User: What surface does this minibinder cover on its target, a transcription factor zinc-finger domain-containing protein from Halodesulfovibrio spirochaetisodalis?

Target: MVKYIEIEKSGQIYCSDCEQGWIKKFFLKKIKKDIFVCDECESLWFSLKGIILEQSDFFTGYLKRKGYITTEGFDDWDSILEDGDYVNFDEIKDFVEKHKIKVVVLE

Starting binder: QENLGDMIESDIKYYGHQRGMPPEYRELFREYRDLVTRARRYYGRIQRLAGDEERREEREELIEEFNEIVEQILEVREELRELLEELQQ

Co-folded model of the target and the binder:
Amino acid sequence: MVKYIEIEKSGQIYCSDCEQGWIKKFFLKKIKKDIFVCDECESLWFSLKGIILEQSDFFTGYLKRKGYITTEGFDDWDSILEDGDYVNFDEIKDFVEKHKIKVVVLE
Amino acid sequence: QENLGDMIESDIKYYGHQRGMPPEYRELFREYRDLVTRARRYYGRIQRLAGDEERREEREELIEEFNEIVEQILEVREELRELLEELQQ
């Protein structure tokens, strides 16, 4: 579990692994579920709460292991994923407040 | 293309997990990631047009653009390597 969350003033959530990218939602068509990926280091979580509670996976590594993309890592990505919006802190703020997780707003 | 995908995966793991990096490193890595995202999108479009004779010229233009993106990926990758080496001194 992370000790604190860093966010932008507008609510984007910084990845706790690289401290640089923002967490973006994708819809994974094969399982019909949202997944959450750092737009820079590609750390992967399978739920909003998992961003705080769980150790990340690796985006392309996961897709390869499941057979959703080839071992070469290039495929028709649009047939596999749909882009969603960046996760906003408002989506997790009740959880964060309930568990008293420190929030740092960066400029 | 096979080697490119493996290279990109390795680069993201390596360069994307460098901690405590200054803003110029962060900006450069973000540029690398943006190019990778574009390359993945172009690759998918190119594959969907395979065998479509009516859109052959469109596909050829996409291939040229994809190749340009790959060249930029390699250039930014070299800049990342050099900057990281400098920062580790």

Reply: It covers a largely acidic surface, including target E40, E42, D76 and D78, with aromatic patches at F58, F74 and W77. All structures and binding outcomes here are computed, not measured.

User: Binder R48 forms salt bridges with target D76 and D78. Is predicted binding tighter or looser after R48K?

Reply: Looser, with no reliable placement on the target. Lysine keeps the charge, but may be unable to span these carboxylates as arginine's broad guanidinium does. The starting design remains the current lead.

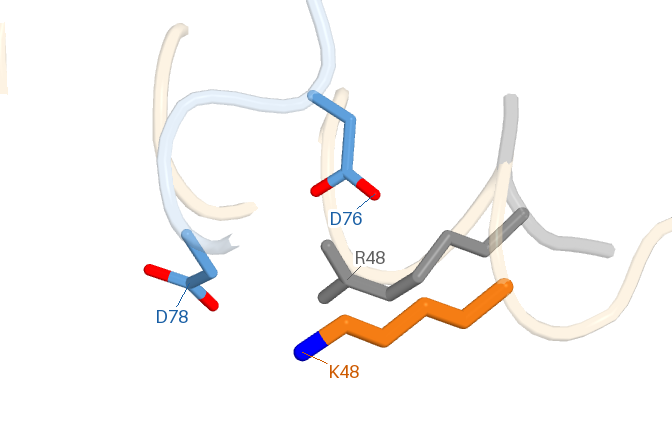
R48K beside target D76 and D78, with the old side chain gray, the new one orange and target residues blue. Each close-up shows one of several predicted models, with close polar atoms joined by dashes; the text goes by what most predictions agree on, which may be fewer bonds.

User: Binder R30 pairs with target E40, A39 grazes target F74, and R40 pairs with target E42 while touching F74 and W77. Is R30A+A39V+R40F likely to gain or lose affinity?

Reply: Likely to lose a great deal, and its position is uncertain. Removing positive charge opposite glutamates is a plausible cause, though no single replacement can be blamed.

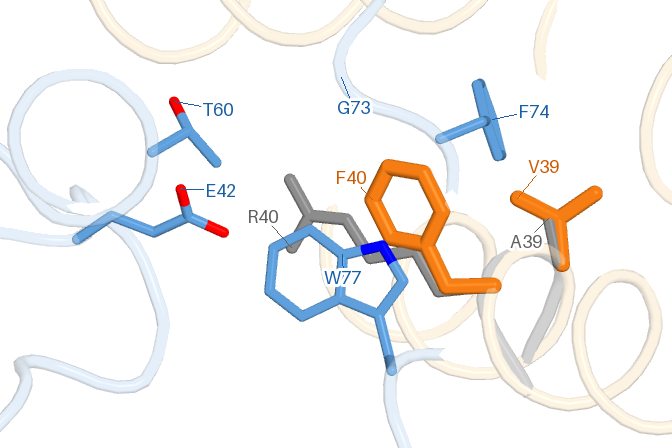
R40F and A39V overlaid on the earlier pose, near target E42, F74 and W77.

User: E2K+A39E+R40H changes binder A39 and R40 again, plus E2, which has no lasting contact. Is it a predicted upgrade?

Reply: No, a large downgrade, without a dependable pose. Histidine is short and mostly neutral, so probably cannot stand in for arginine, and the added glutamate may suit this acidic surface poorly.

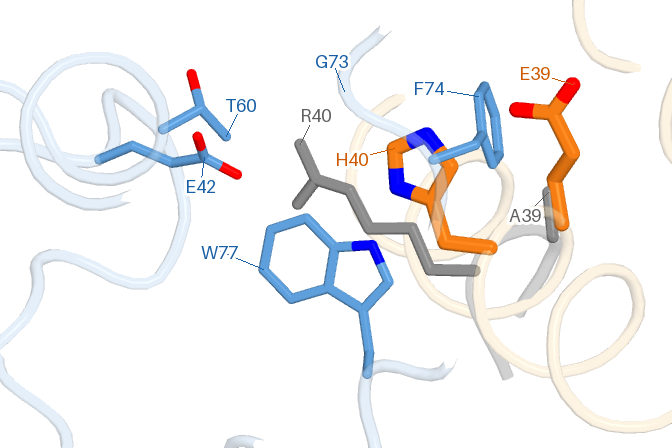
R40H and A39E overlaid on the earlier pose, near target E42, F74 and W77.

User: Binder R33 hydrogen-bonds to the backbone of target E40 and forms a salt bridge with E42. Tighter or looser in the model after R33K?

Reply: Much tighter, so this mutant becomes the current lead. Lysine keeps the salt bridge and bonds to the backbone of target D39 instead, while binder R19 gains hydrogen bonds to the backbone at target S16 and D17. The smaller tip may let the binder settle more closely.

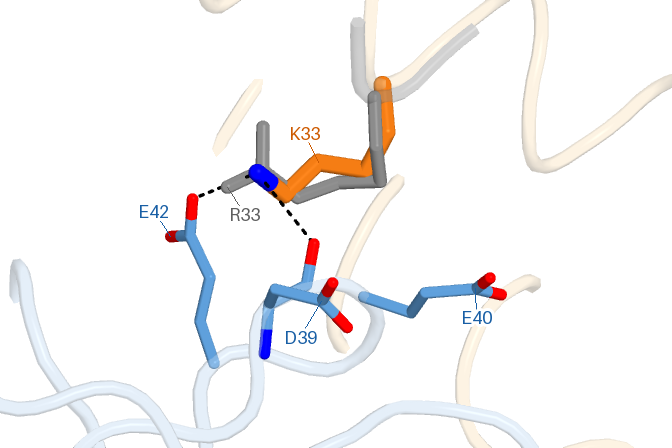
R33K with target D39, E40 and E42.

User: Besides those backbone bonds, binder R19 pairs with target E19. Binder G16 skims target C18 and C41, and R26 rests against target Q20. Would you expect G16Y+R19N+R26N to gain or lose affinity?

Reply: To lose heavily, with no clear docking position. Asparagine lacks arginine's reach and charge, and tyrosine may crowd the loop, but these effects cannot be separated.

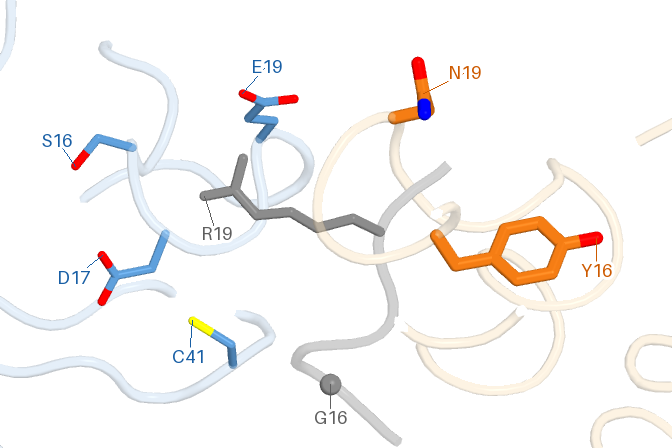
R19N and G16Y overlaid on the earlier pose, near target S16, D17, E19 and C41.

User: Binder N3 lies against target E72. Is N3S an upgrade in the predictions?

Reply: No, more of a sidegrade, and it is not kept. Serine adds a hydrogen bond to the backbone of target E72, perhaps worth little where water competes for it.

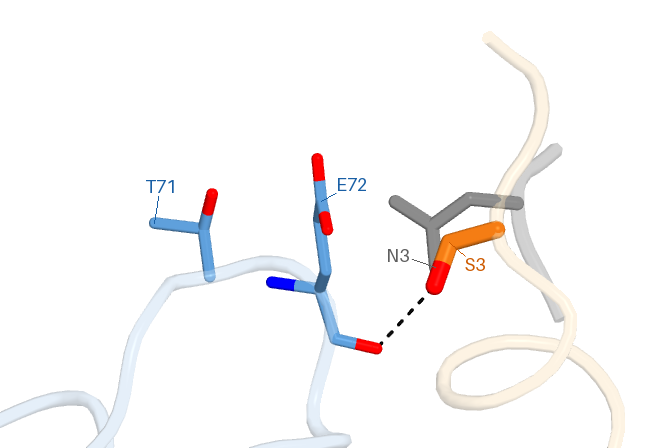
N3S with target T71 and E72.

User: Binder Q18 and Q47 make no consistent target contact. Is modelled binding tighter or looser after Q18L+Q47L?

Reply: Tighter, making this the current lead. Binder L18 meets target C18 and Q20, and L47 meets target D75 and D76. The added nonpolar coverage may outweigh losing binder H17's contact with target C41 and R19's bond to target D17. Neither leucine can be credited alone.

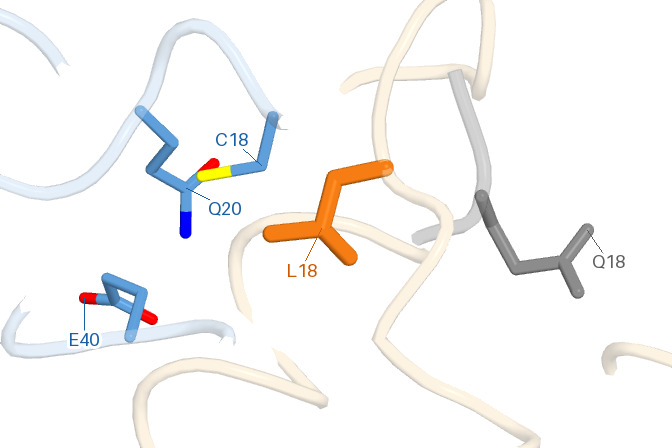
Q18L with target C18, Q20 and E40.

User: Binder L4 touches target F74, F29 leans on target E40, and K33 engages target D39, E40 and E42. Is L4I+F29E+K33D likely to gain or lose affinity?

Reply: Likely to lose substantially, and no convincing pose emerges. The new carboxylates would face an acidic cluster, so repulsion is a reasonable inference. The effect of L4I is unknown.

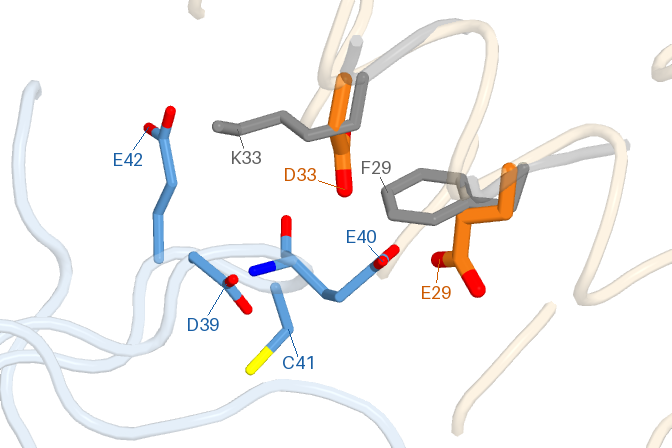
K33D and F29E overlaid on the earlier pose, near target D39, E40 and E42.

User: Binder A39 now contacts target F74, and Y43 lies against target F74 and D75. Does A39V+Y43R model as an upgrade?

Reply: No, a sidegrade, so the current lead stays. Valine makes no persistent contact, while arginine touches only target F74. Its long aliphatic stem may substitute adequately for the ring.

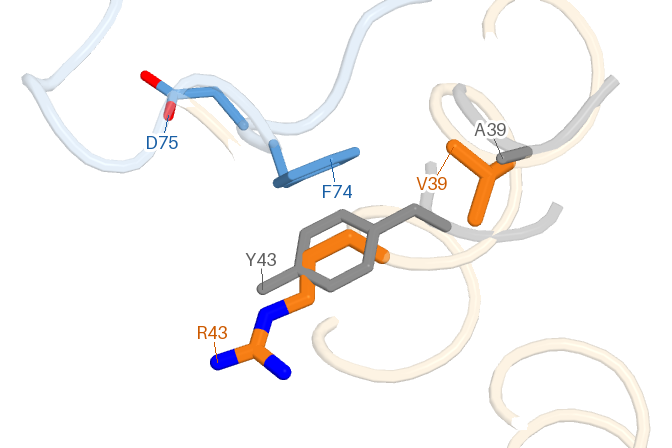
Y43R and A39V with target F74 and D75.

User: Binder E9 touches target F58 and forms a salt bridge with K64. Tighter or looser predicted binding after E9V?

Reply: Looser. Valine touches target F58 and T60 but gives up the salt bridge, which nonpolar contact apparently does not repay.

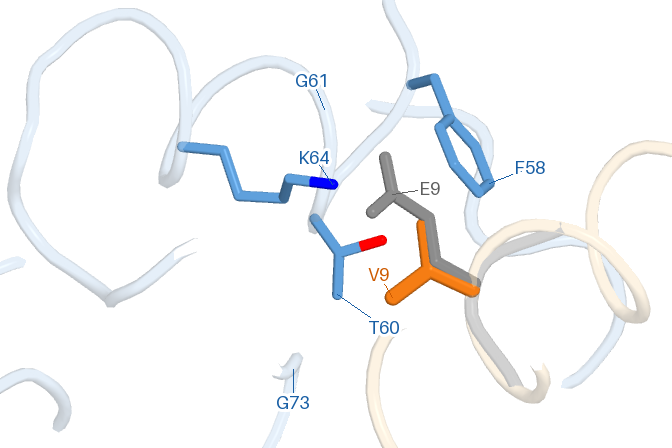
E9V with target F58, T60 and K64.

User: In the current lead, binder R40 pairs with target E42 and rests against W77. Should we expect R40Y to gain or lose affinity?

Reply: To lose a lot, with the placement unresolved. This isolates position 40 and fits the phenylalanine and histidine mutants: a ring probably cannot replace a long cation reaching target E42.

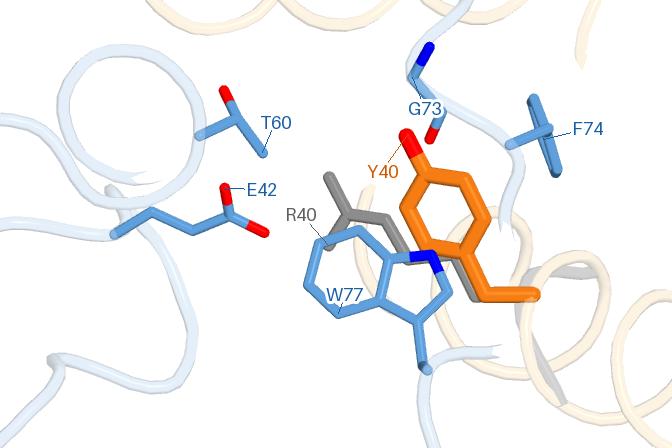
R40Y overlaid on the earlier pose, near target E42, F74 and W77.

User: Binder I12 nestles against target C41, E42 and F58, while F29 touches target E40 and F66 touches target F74. Is I12R+F29L+F66L a computed upgrade?

Reply: No, a major downgrade, and the binder docks differently. Arginine bonds to the backbone of target E40, and neither leucine holds a contact. Disrupted hydrophobic packing may explain the shift, though each replacement's share is unclear.

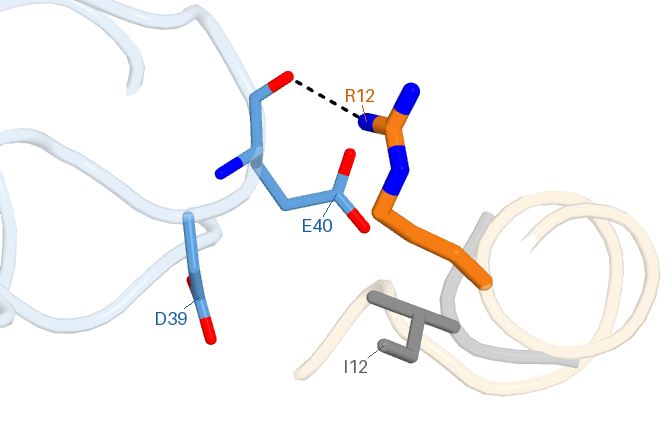
I12R near target D39 and E40, with the old binder overlaid on the new pose.

User: Binder N3 touches target E72, K13 lies along target F58, and R48 bridges target D76 and D78. Tighter or looser in the model after N3H+K13I+R48H?

Reply: Looser. Isoleucine still meets target F58, but binder H3 only brushes target T71 and H48 only brushes target D76. The lost salt bridges are a likely contributor, consistent with R48K.

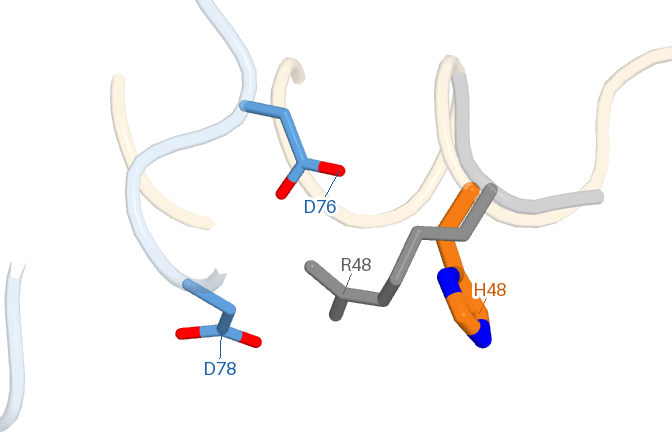
R48H with target D76 and D78.

User: Binder F29 sits against target E40, and A50 has no regular contact. Is F29M+A50E likely to gain or lose affinity?

Reply: Likely to lose sharply, with no trustworthy pose. Flexible methionine may fit less well than the ring, or the added glutamate may be repelled by the acidic target.

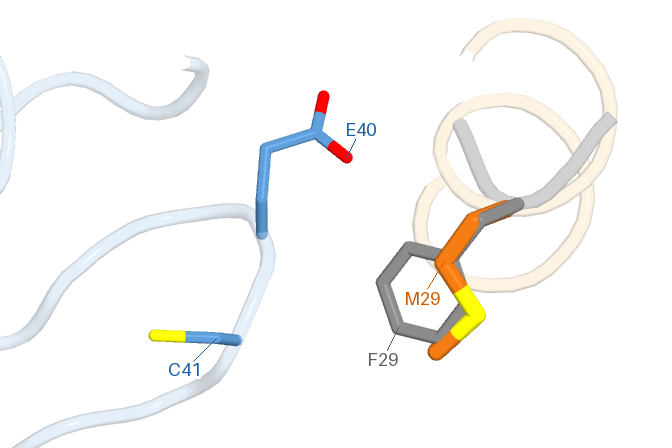
F29M overlaid on the earlier pose, near target E40 and C41.

User: Binder N3 contacts target E72, while Y15 and Y42 have no steady partner there. Is N3S+Y15F+Y42T a predicted upgrade?

Reply: Yes, an upgrade, and it becomes the current lead. Serine still touches target E72 and bonds to the backbone of T71, while binder F15 and T42 make no stable target contact. N3S alone changed little earlier, so the contacts do not clearly explain this gain.

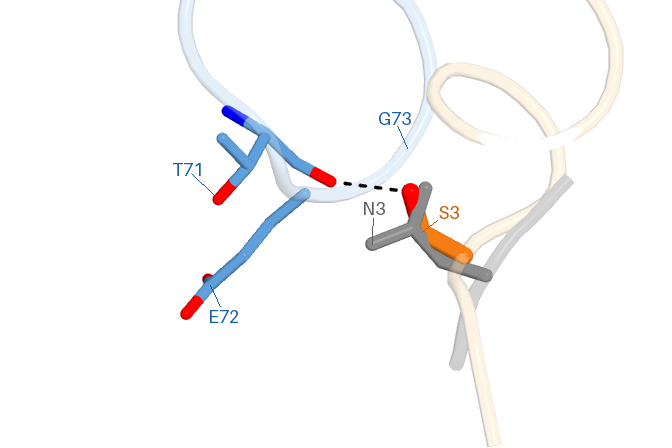
N3S with target T71, E72 and G73.

User: Binder K13 lies along target F58. Is predicted binding tighter or looser after K13Y?

Reply: Looser. Tyrosine still touches target F58, and binder G5 and H17 gain hydrogen bonds to target E72 and S43. However, binder L18 leaves target C18 and Q20, and K33 no longer presses against target D39. The ring may shift the binder unfavorably, and the lost charge could also matter.

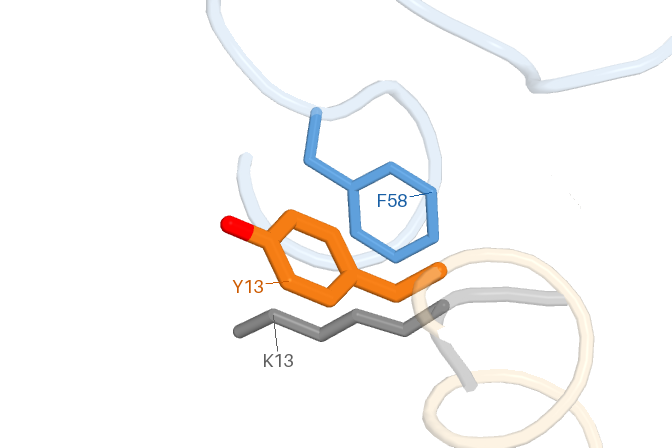
K13Y with target F58.

User: Which design is best overall, and what does this target want?

Reply: The best carries N3S+Y15F+Q18L+R33K+Y42T+Q47L, with a confidently modelled interface and far better predicted binding than the start.

Its sequence is: QESLGDMIESDIKYFGHLRGMPPEYRELFREYKDLVTRARRTYGRILRLAGDEERREEREELIEEFNEIVEQILEVREELRELLEELQQ

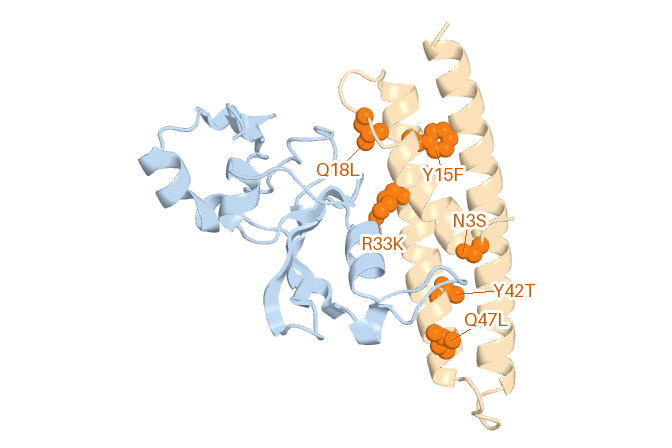
The whole final complex, with the target pale blue, the binder pale orange and side chains differing from the start as orange spheres.

The predictions favor specific cations facing the target's acids: lysine at binder position 33 by target D39 and E42, arginine at 40 for target E42, and arginine at 48 for target D76 and D78. They also favor binder E9 opposite target K64, and lysine over tyrosine at 13.

Evidence from combined replacements is less certain, but supports keeping binder R19 and R30 opposite target E19 and E40, hydrophobic I12, F29 and F66, and the leucines at 18 and 47. Avoid rings at binder position 40, acids facing the target's D39–E42 stretch, and assuming that lysine and arginine are interchangeable.